A binder for this site had to satisfy several kinds of chemistry at once. The surface, on a YbjN domain-containing protein from an unclassified Moorena, mixed tyrosine rings with glutamines, arginines and acidic side chains, spread over strands, loops and a short helical stretch. Covering such a surface displaces water from polar groups, which then need new partners. The binder was a nanobody, the single variable domain of a heavy-chain antibody. All structures and effects on binding described here came from prediction, and none was measured in a laboratory.

Target sequence: MFNELVDEKFSDTEEDTTTNQSIFTAIVNFFESDQWQFVNIPETSALRLLFRGENGQWTCYAQAREEQRQFVFYSMCPVKAPENKYLAITEFITRANYGMIMGNFEFDLEDGEIRYKTSIDVQDDNLSLALIKPIVYANVMTMDEYLPVIIAVIESEVEVKEAILRIEG

Starting nanobody: DVQLQESGGGLVQAGGSLRLSCAASGSIRKAFFVGWWRQAPGKEREFVARINDDGDTVLADSVKGRFTISIDSAENTLALQMNRLKPEDTAVYYCFADYFEAYWGQGTQVTVSS

Residues are numbered sequentially along each chain, without an antibody numbering scheme. In the starting model, the nanobody's CDR1 loop formed a salt bridge from Lys30 to target Asp108 and rested Phe32 and Phe33 against target Gln63 and Thr44. CDR2 faced the target's Arg65, Glu67 and Gln68, while CDR3 reached from the target's Glu43 loop to Arg48, Tyr61 and Tyr74. Each design carried one edit and was compared with the reference, the best design up to that point, which at first was the starting nanobody.

The design with F100W ranked worse than the reference. Phe100, in CDR3, had lain against target Tyr61 and Tyr74, whereas with tryptophan the complex could not be modelled reliably. Tryptophan keeps the aromatic character but adds a second ring and a polar NH, which may have been more than this patch could accommodate.

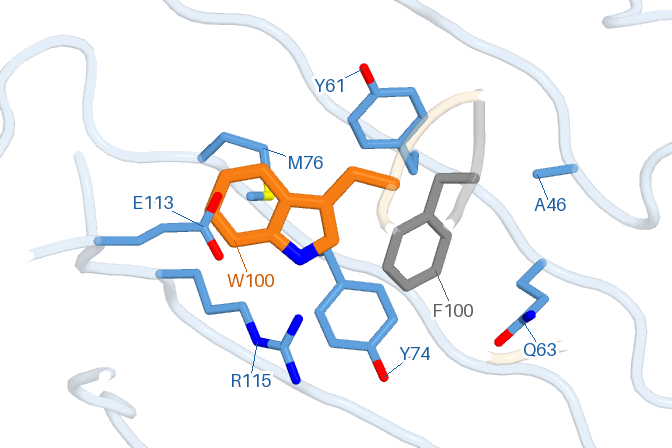
F100W is overlaid on the reference pose near target Tyr61, Gln63 and Tyr74, with the old side chain gray, the new one orange and target residues blue. The close-ups each come from a single predicted structure, whose polar contacts are dashed; a bond that most other predictions lack is treated as absent in the text.

S27D was strongly disfavored by the calculation. Ser27 of CDR1 had only grazed target Glu110, and the variant had no dependable placement. Aspartate would bring a negative charge toward that glutamate, so repulsion was a plausible contributor.

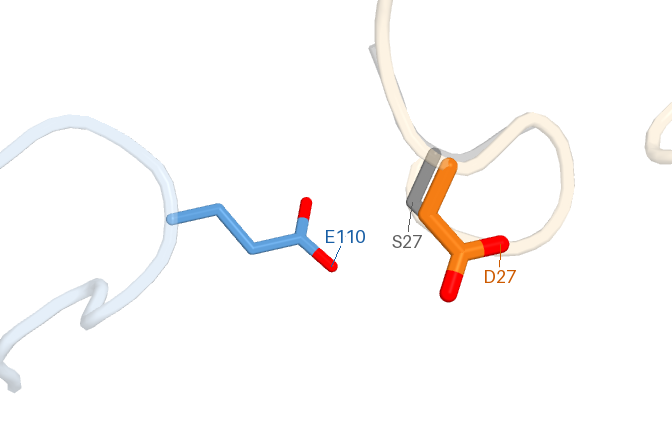
S27D is superimposed on the reference pose beside target Glu110.

With F96K, the design ranked far worse. Phe96, at the base of CDR3, had leaned against target Glu43, and the lysine version gave only an uncertain complex. Lysine might look like a natural partner for glutamate, but a glutamate also has methylene groups that a ring can cover. A flexible, charged chain probably could not replace that flat nonpolar surface.

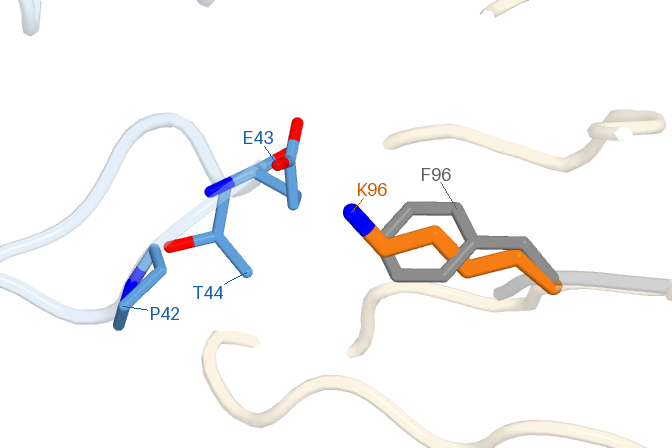
F96K is laid onto the reference pose with target Pro42, Glu43 and Thr44.

D53Y, in CDR2, also ranked far worse. Asp53 had formed a salt bridge with target Arg65, and with tyrosine there the binder's position became unclear. An aromatic ring can stack on arginine, but this edit removed the complementary charge and added considerable bulk, either of which could have mattered.

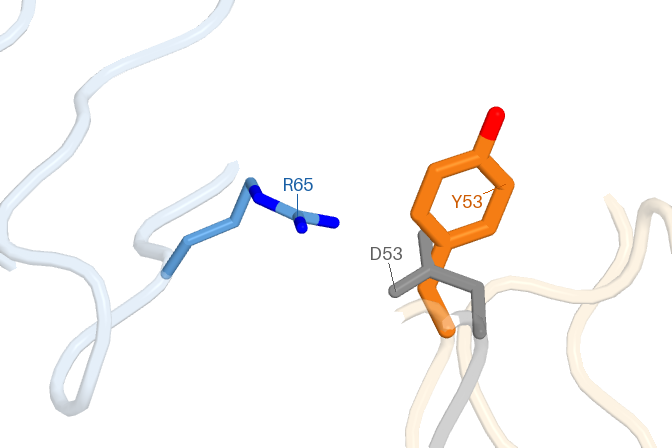
D53Y is overlaid on the reference pose next to target Arg65.

The calculation heavily disfavored F96P. The ring that had covered target Glu43 was gone, and no trustworthy arrangement emerged. Proline offers much less surface and lacks a backbone NH, so it may also have disturbed the nanobody strand leading into CDR3.

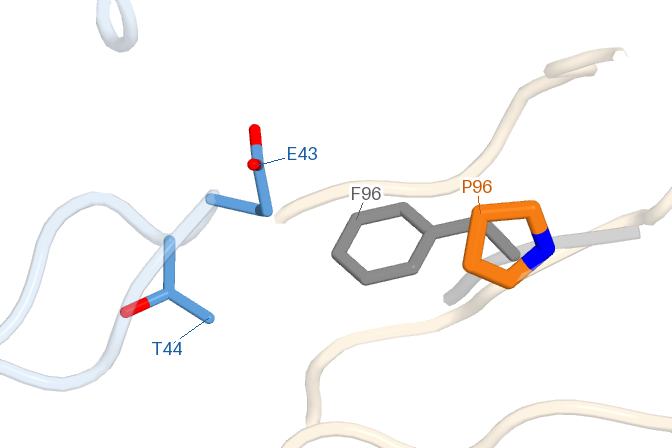
F96P appears on the reference pose alongside target Glu43 and Thr44.

E101W ranked worse than the reference. Glu101 of CDR3 had made a salt bridge with target Arg48 and had both hydrogen-bonded to and lain along target Tyr61. The tryptophan model was too uncertain to assign contacts. An indole can supply surface, but it cannot balance arginine's charge or accept hydrogen bonds as a carboxylate does, which likely explained the loss.

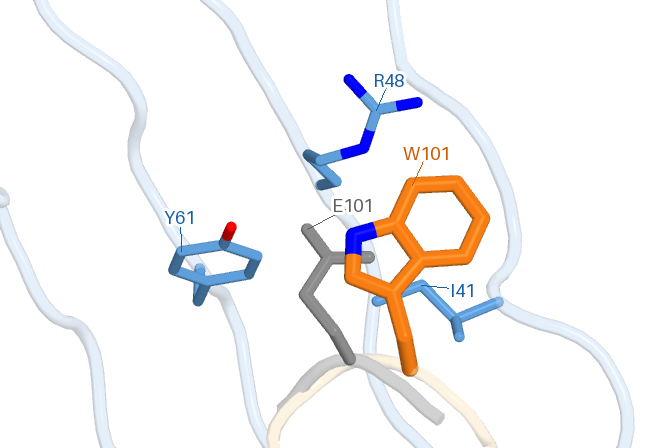
E101W is shown with target Ile41, Arg48 and Tyr61.

The design carrying D53N ranked worse, though less severely than D53Y. Asparagine is nearly the same size and shape as aspartate but cannot form the salt bridge to target Arg65, and the binder was not placed with any certainty. So close a substitution suggested that the charge itself mattered at position 53.

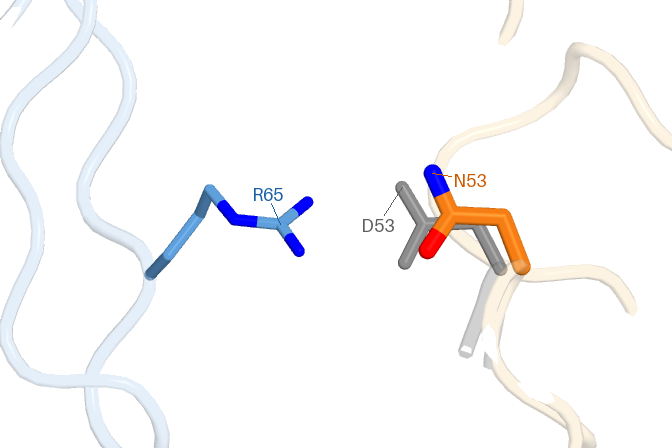
D53N is superimposed on the reference pose near target Arg65.

S27N was disfavored too, by a smaller margin than S27D. Where serine had brushed target Glu110, asparagine left the docking unresolved. Because asparagine is neutral, repulsion could not be the whole story. CDR1 may have needed a small residue here, with negative charge an added penalty, although the faint original contact explained little.

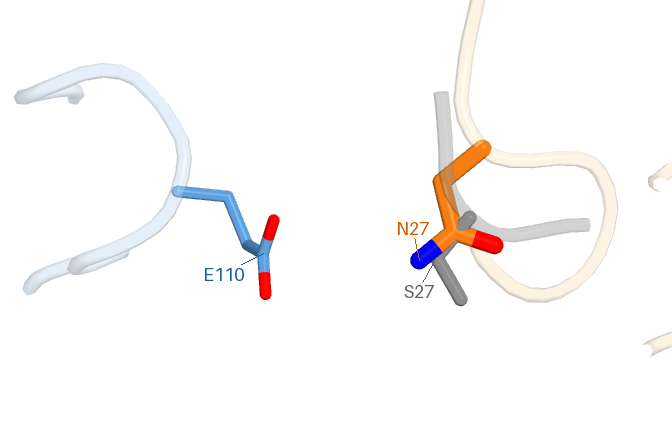
S27N is drawn beside target Glu110.

D98I ranked far below the reference. Asp98 of CDR3 had sat against target Thr44, and isoleucine yielded no credible complex. A nonpolar residue might seem suited to threonine's methyl group, but this target loop also presents hydroxyls and backbone polar groups. A branched hydrocarbon could have crowded them while offering no hydrogen bonds.

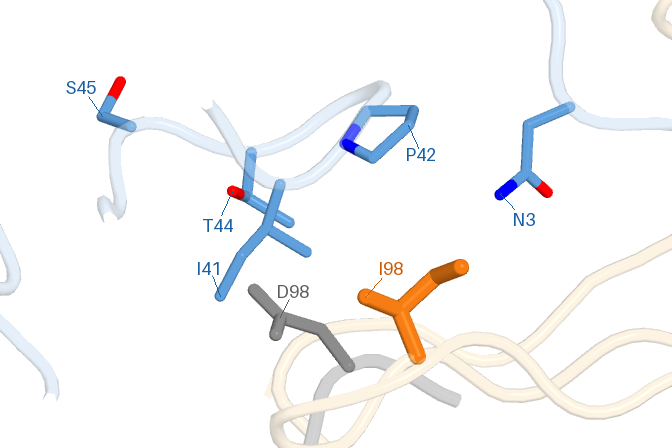
D98I is shown among target Ile41, Pro42, Thr44 and Ser45.

A102E was likewise strongly disfavored. Ala102 of CDR3 had lightly touched target Ile41, Pro42 and Thr44, while the glutamate variant could not be positioned reliably. The edit probably forced a longer, charged side chain into a tight and partly nonpolar spot, not far from target Glu43.

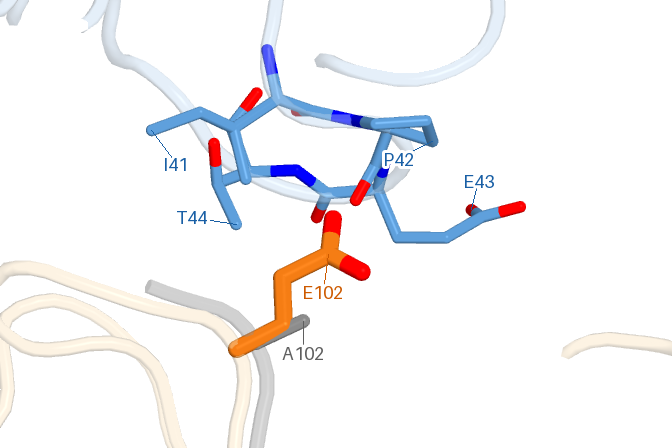
A102E is laid onto the reference pose by target Ile41, Pro42, Glu43 and Thr44.

The design with F32Y ranked far better and became the reference. In CDR1, Phe32 had rested on target Gln63. Tyr32 instead lay against target Ser45, Arg65 and Gln68, and it hydrogen-bonded to Gln68 and to the backbone of Glu66. New contacts also appeared in CDR2, where Arg50 formed a salt bridge with target Glu67, Asn52 hydrogen-bonded to the same glutamate, and Asp53 gained a hydrogen bond to target Gln68. Tyrosine differs from phenylalanine by only a hydroxyl, so it kept a ring for packing while offering a partner to these polar surroundings. That anchor apparently helped seat the neighboring loop as well. The designs that followed carried Tyr32.

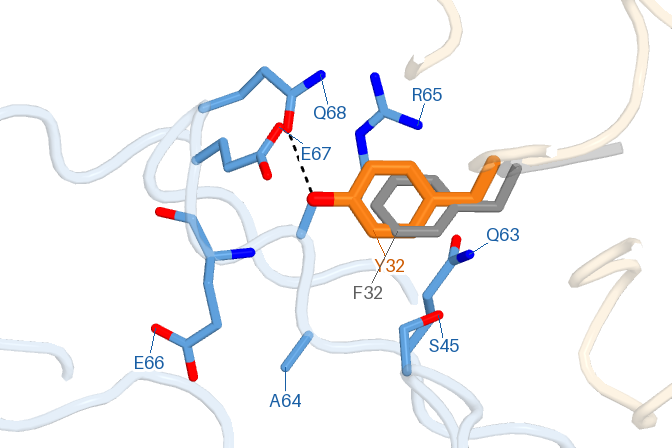
F32Y is shown with target Ser45, Gln63, Arg65, Glu66, Glu67 and Gln68.

F100Y ranked far worse than this new reference. Phe100 had contacted target Tyr61, Gln63 and Tyr74, with a backbone hydrogen bond to target Thr44. The variant adopted a different pose, in which Tyr100 made backbone hydrogen bonds with target Thr59 and Tyr61, lay against Met76 and hydrogen-bonded to Glu113. The original spot may have lacked room or a partner for the hydroxyl. The same chemical change had thus given opposite results at positions 32 and 100, and new hydrogen bonds did not guarantee a better ranking.

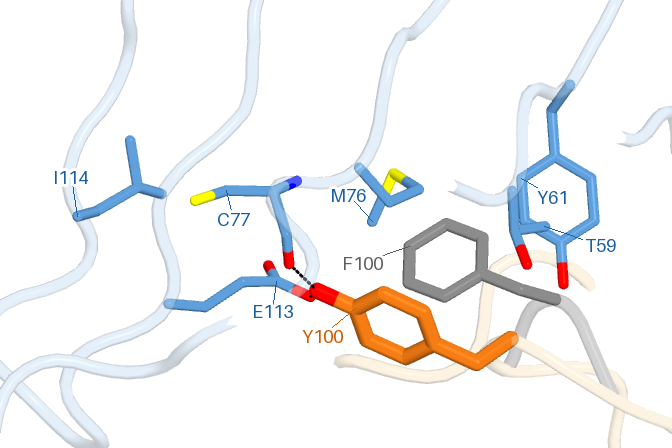
F100Y is shown near target Thr59, Tyr61, Met76 and Glu113, with the previous binder laid onto the new pose.

The calculation disfavored V58K. Val58 of CDR2 had been in marginal contact with target Glu67, so a lysine could in principle have made a salt bridge there. Instead, Lys58 just reached target Glu8, suggesting that the binder had shifted. These slight contacts did not account for the poorer ranking.

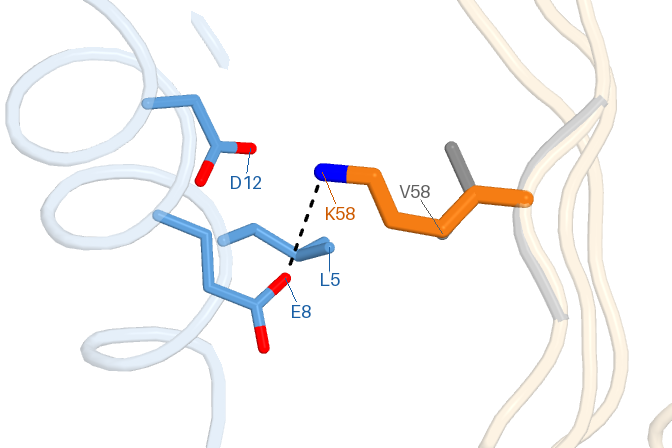
V58K is drawn with target Leu5, Glu8 and Asp12, the previous binder being superimposed on the new pose.

D53Q ranked worse. Asp53 had by now both a salt bridge to target Arg65 and a hydrogen bond to target Gln68, whereas Gln53 kept only a hydrogen bond to Arg65. Tyrosine, asparagine and glutamine all lacked the charge and all fell behind, which supported the inference that this position needed a carboxylate.

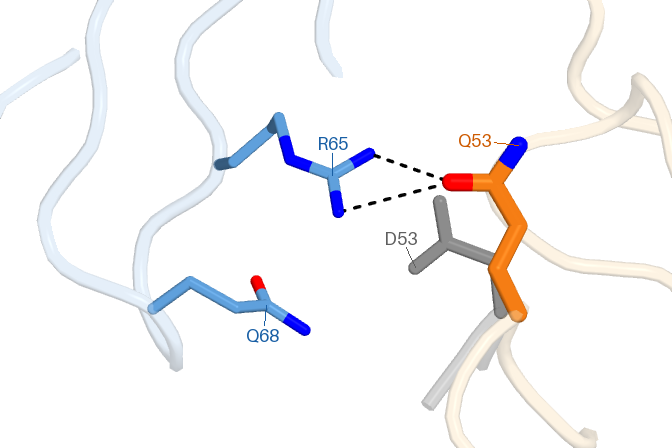
D53Q is shown facing target Arg65 and Gln68.

With D98E, the design ranked far worse. In the reference, Asp98 touched target Thr44 and hydrogen-bonded to target Ser45, including its backbone. Glu98 still touched Thr44 but lost those bonds. Elsewhere, Tyr32 came away from target Ser45 and Asp53 lost its bond to target Gln68. The binder's Asp56 also moved away from the like charge of target Glu67, but any relief was evidently insufficient. Glutamate kept the charge and added one methylene, so reach seemed critical. Together with D98I, this pointed to a need for a side chain both short and polar.

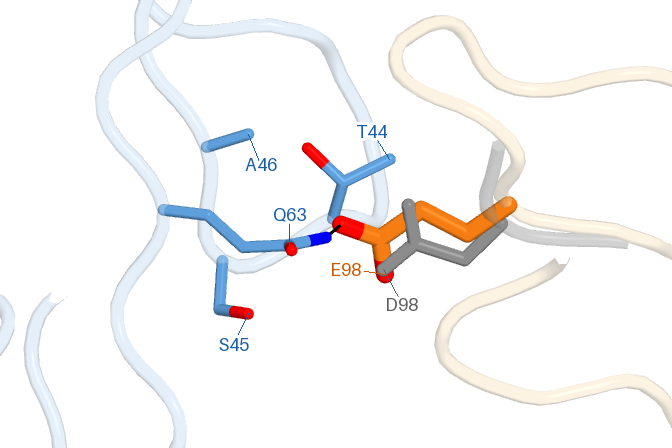
D98E is drawn with target Thr44, Ser45, Ala46 and Gln63.

F96Y was disfavored by a wide margin. Phe96 had covered target Glu43, and adding a hydroxyl left the complex poorly defined. Since lysine and proline had also fared badly, the position appeared to need the size and wholly nonpolar ring of phenylalanine, although the uncertain models could not show why.

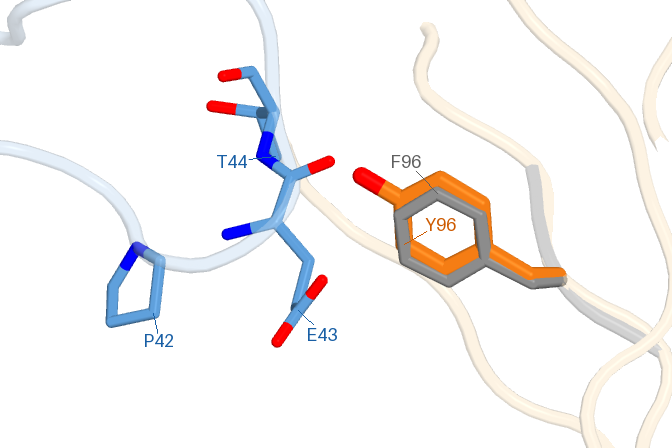
F96Y is overlaid on the reference pose with target Pro42, Glu43 and Thr44.

D54R ranked worse than the reference. Asp54 of CDR2 had hydrogen-bonded to target Gln68, while Arg54 merely lay against it. Target Glu67 gained a hydrogen bond from Tyr32, lost the one from Asn52, and was no longer close to the binder's Asp56. A positive charge near this acidic stretch might have seemed helpful, but arginine formed no salt bridge and apparently unsettled the existing polar network.

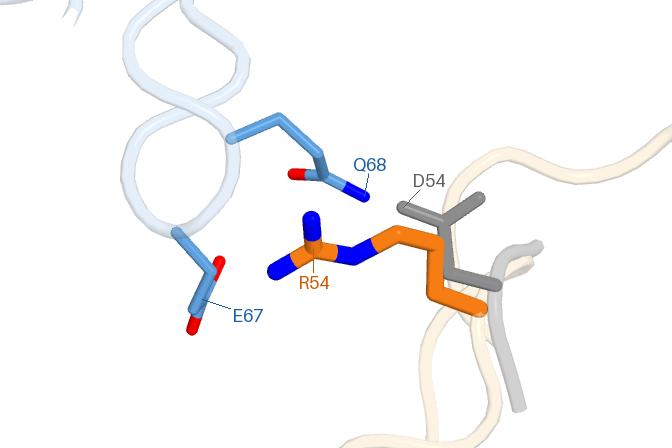
D54R is shown beside target Glu67 and Gln68.

F100L was favored by the calculation and became the reference. Leu100 retained the contacts of Phe100 with target Tyr61, Gln63 and Tyr74 and added one with Ala46, although the backbone hydrogen bond to target Thr44 was lost. Leucine is smaller and branched, and it may have fitted between these residues more comfortably than a rigid ring. That reading agreed with the poorer results for the larger, more polar tryptophan and tyrosine.

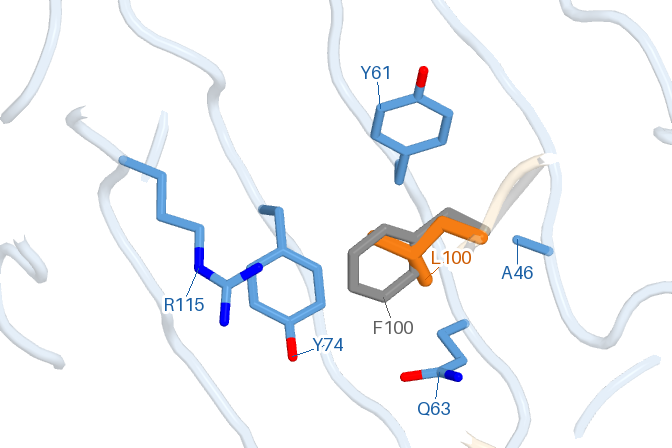
F100L is shown among target Ala46, Tyr61, Gln63 and Tyr74.

The best design overall was F32Y+F100L, which ranked far better than the starting nanobody and had a confidently predicted interface.

Final nanobody: DVQLQESGGGLVQAGGSLRLSCAASGSIRKAYFVGWWRQAPGKEREFVARINDDGDTVLADSVKGRFTISIDSAENTLALQMNRLKPEDTAVYYCFADYLEAYWGQGTQVTVSS

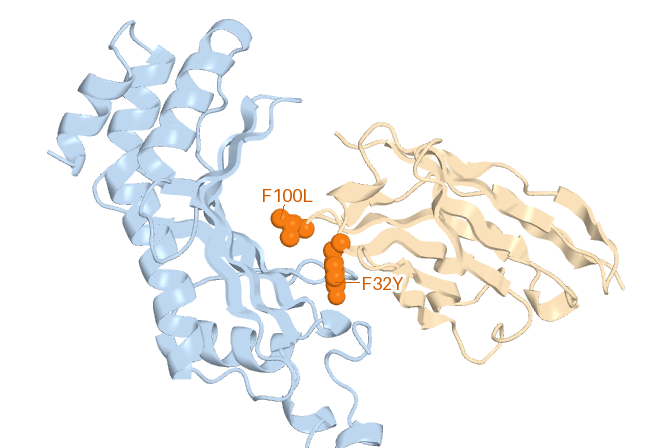
The whole final complex shows the target in pale blue, the nanobody in pale orange and the side chains changed by F32Y+F100L as orange spheres.

The predictions favored a binder that matched each part of this site closely. Against the target's stretch from Arg65 to Gln68, they favored a hydrogen-bonding ring, Tyr32, supported by the short acidic side chains of Asp53 and Asp54, with Arg50 and Asn52 engaging target Glu67. At target Tyr61 and Tyr74, they favored the compact, nonpolar Leu100, with Glu101 next to it pairing with target Arg48. Along the target loop from Ile41 to Ser45, they preferred phenylalanine at binder position 96, aspartate at 98 and a small alanine at 102. Lys30 kept its salt bridge to target Asp108 and framework Trp104 rested on target Glu43, though neither was edited.

The changes to avoid, by these calculations, were removing the carboxylates that faced the target's arginines, lengthening Asp98 or making it nonpolar, enlarging Ser27 or Ala102, and adding a hydroxyl to the ring at 96 or 100. Positive charges placed at 54, 58 or 96 were also disfavored despite nearby target glutamates. Predicted binding improved when a side chain's size and hydrogen-bonding groups suited its immediate neighbors.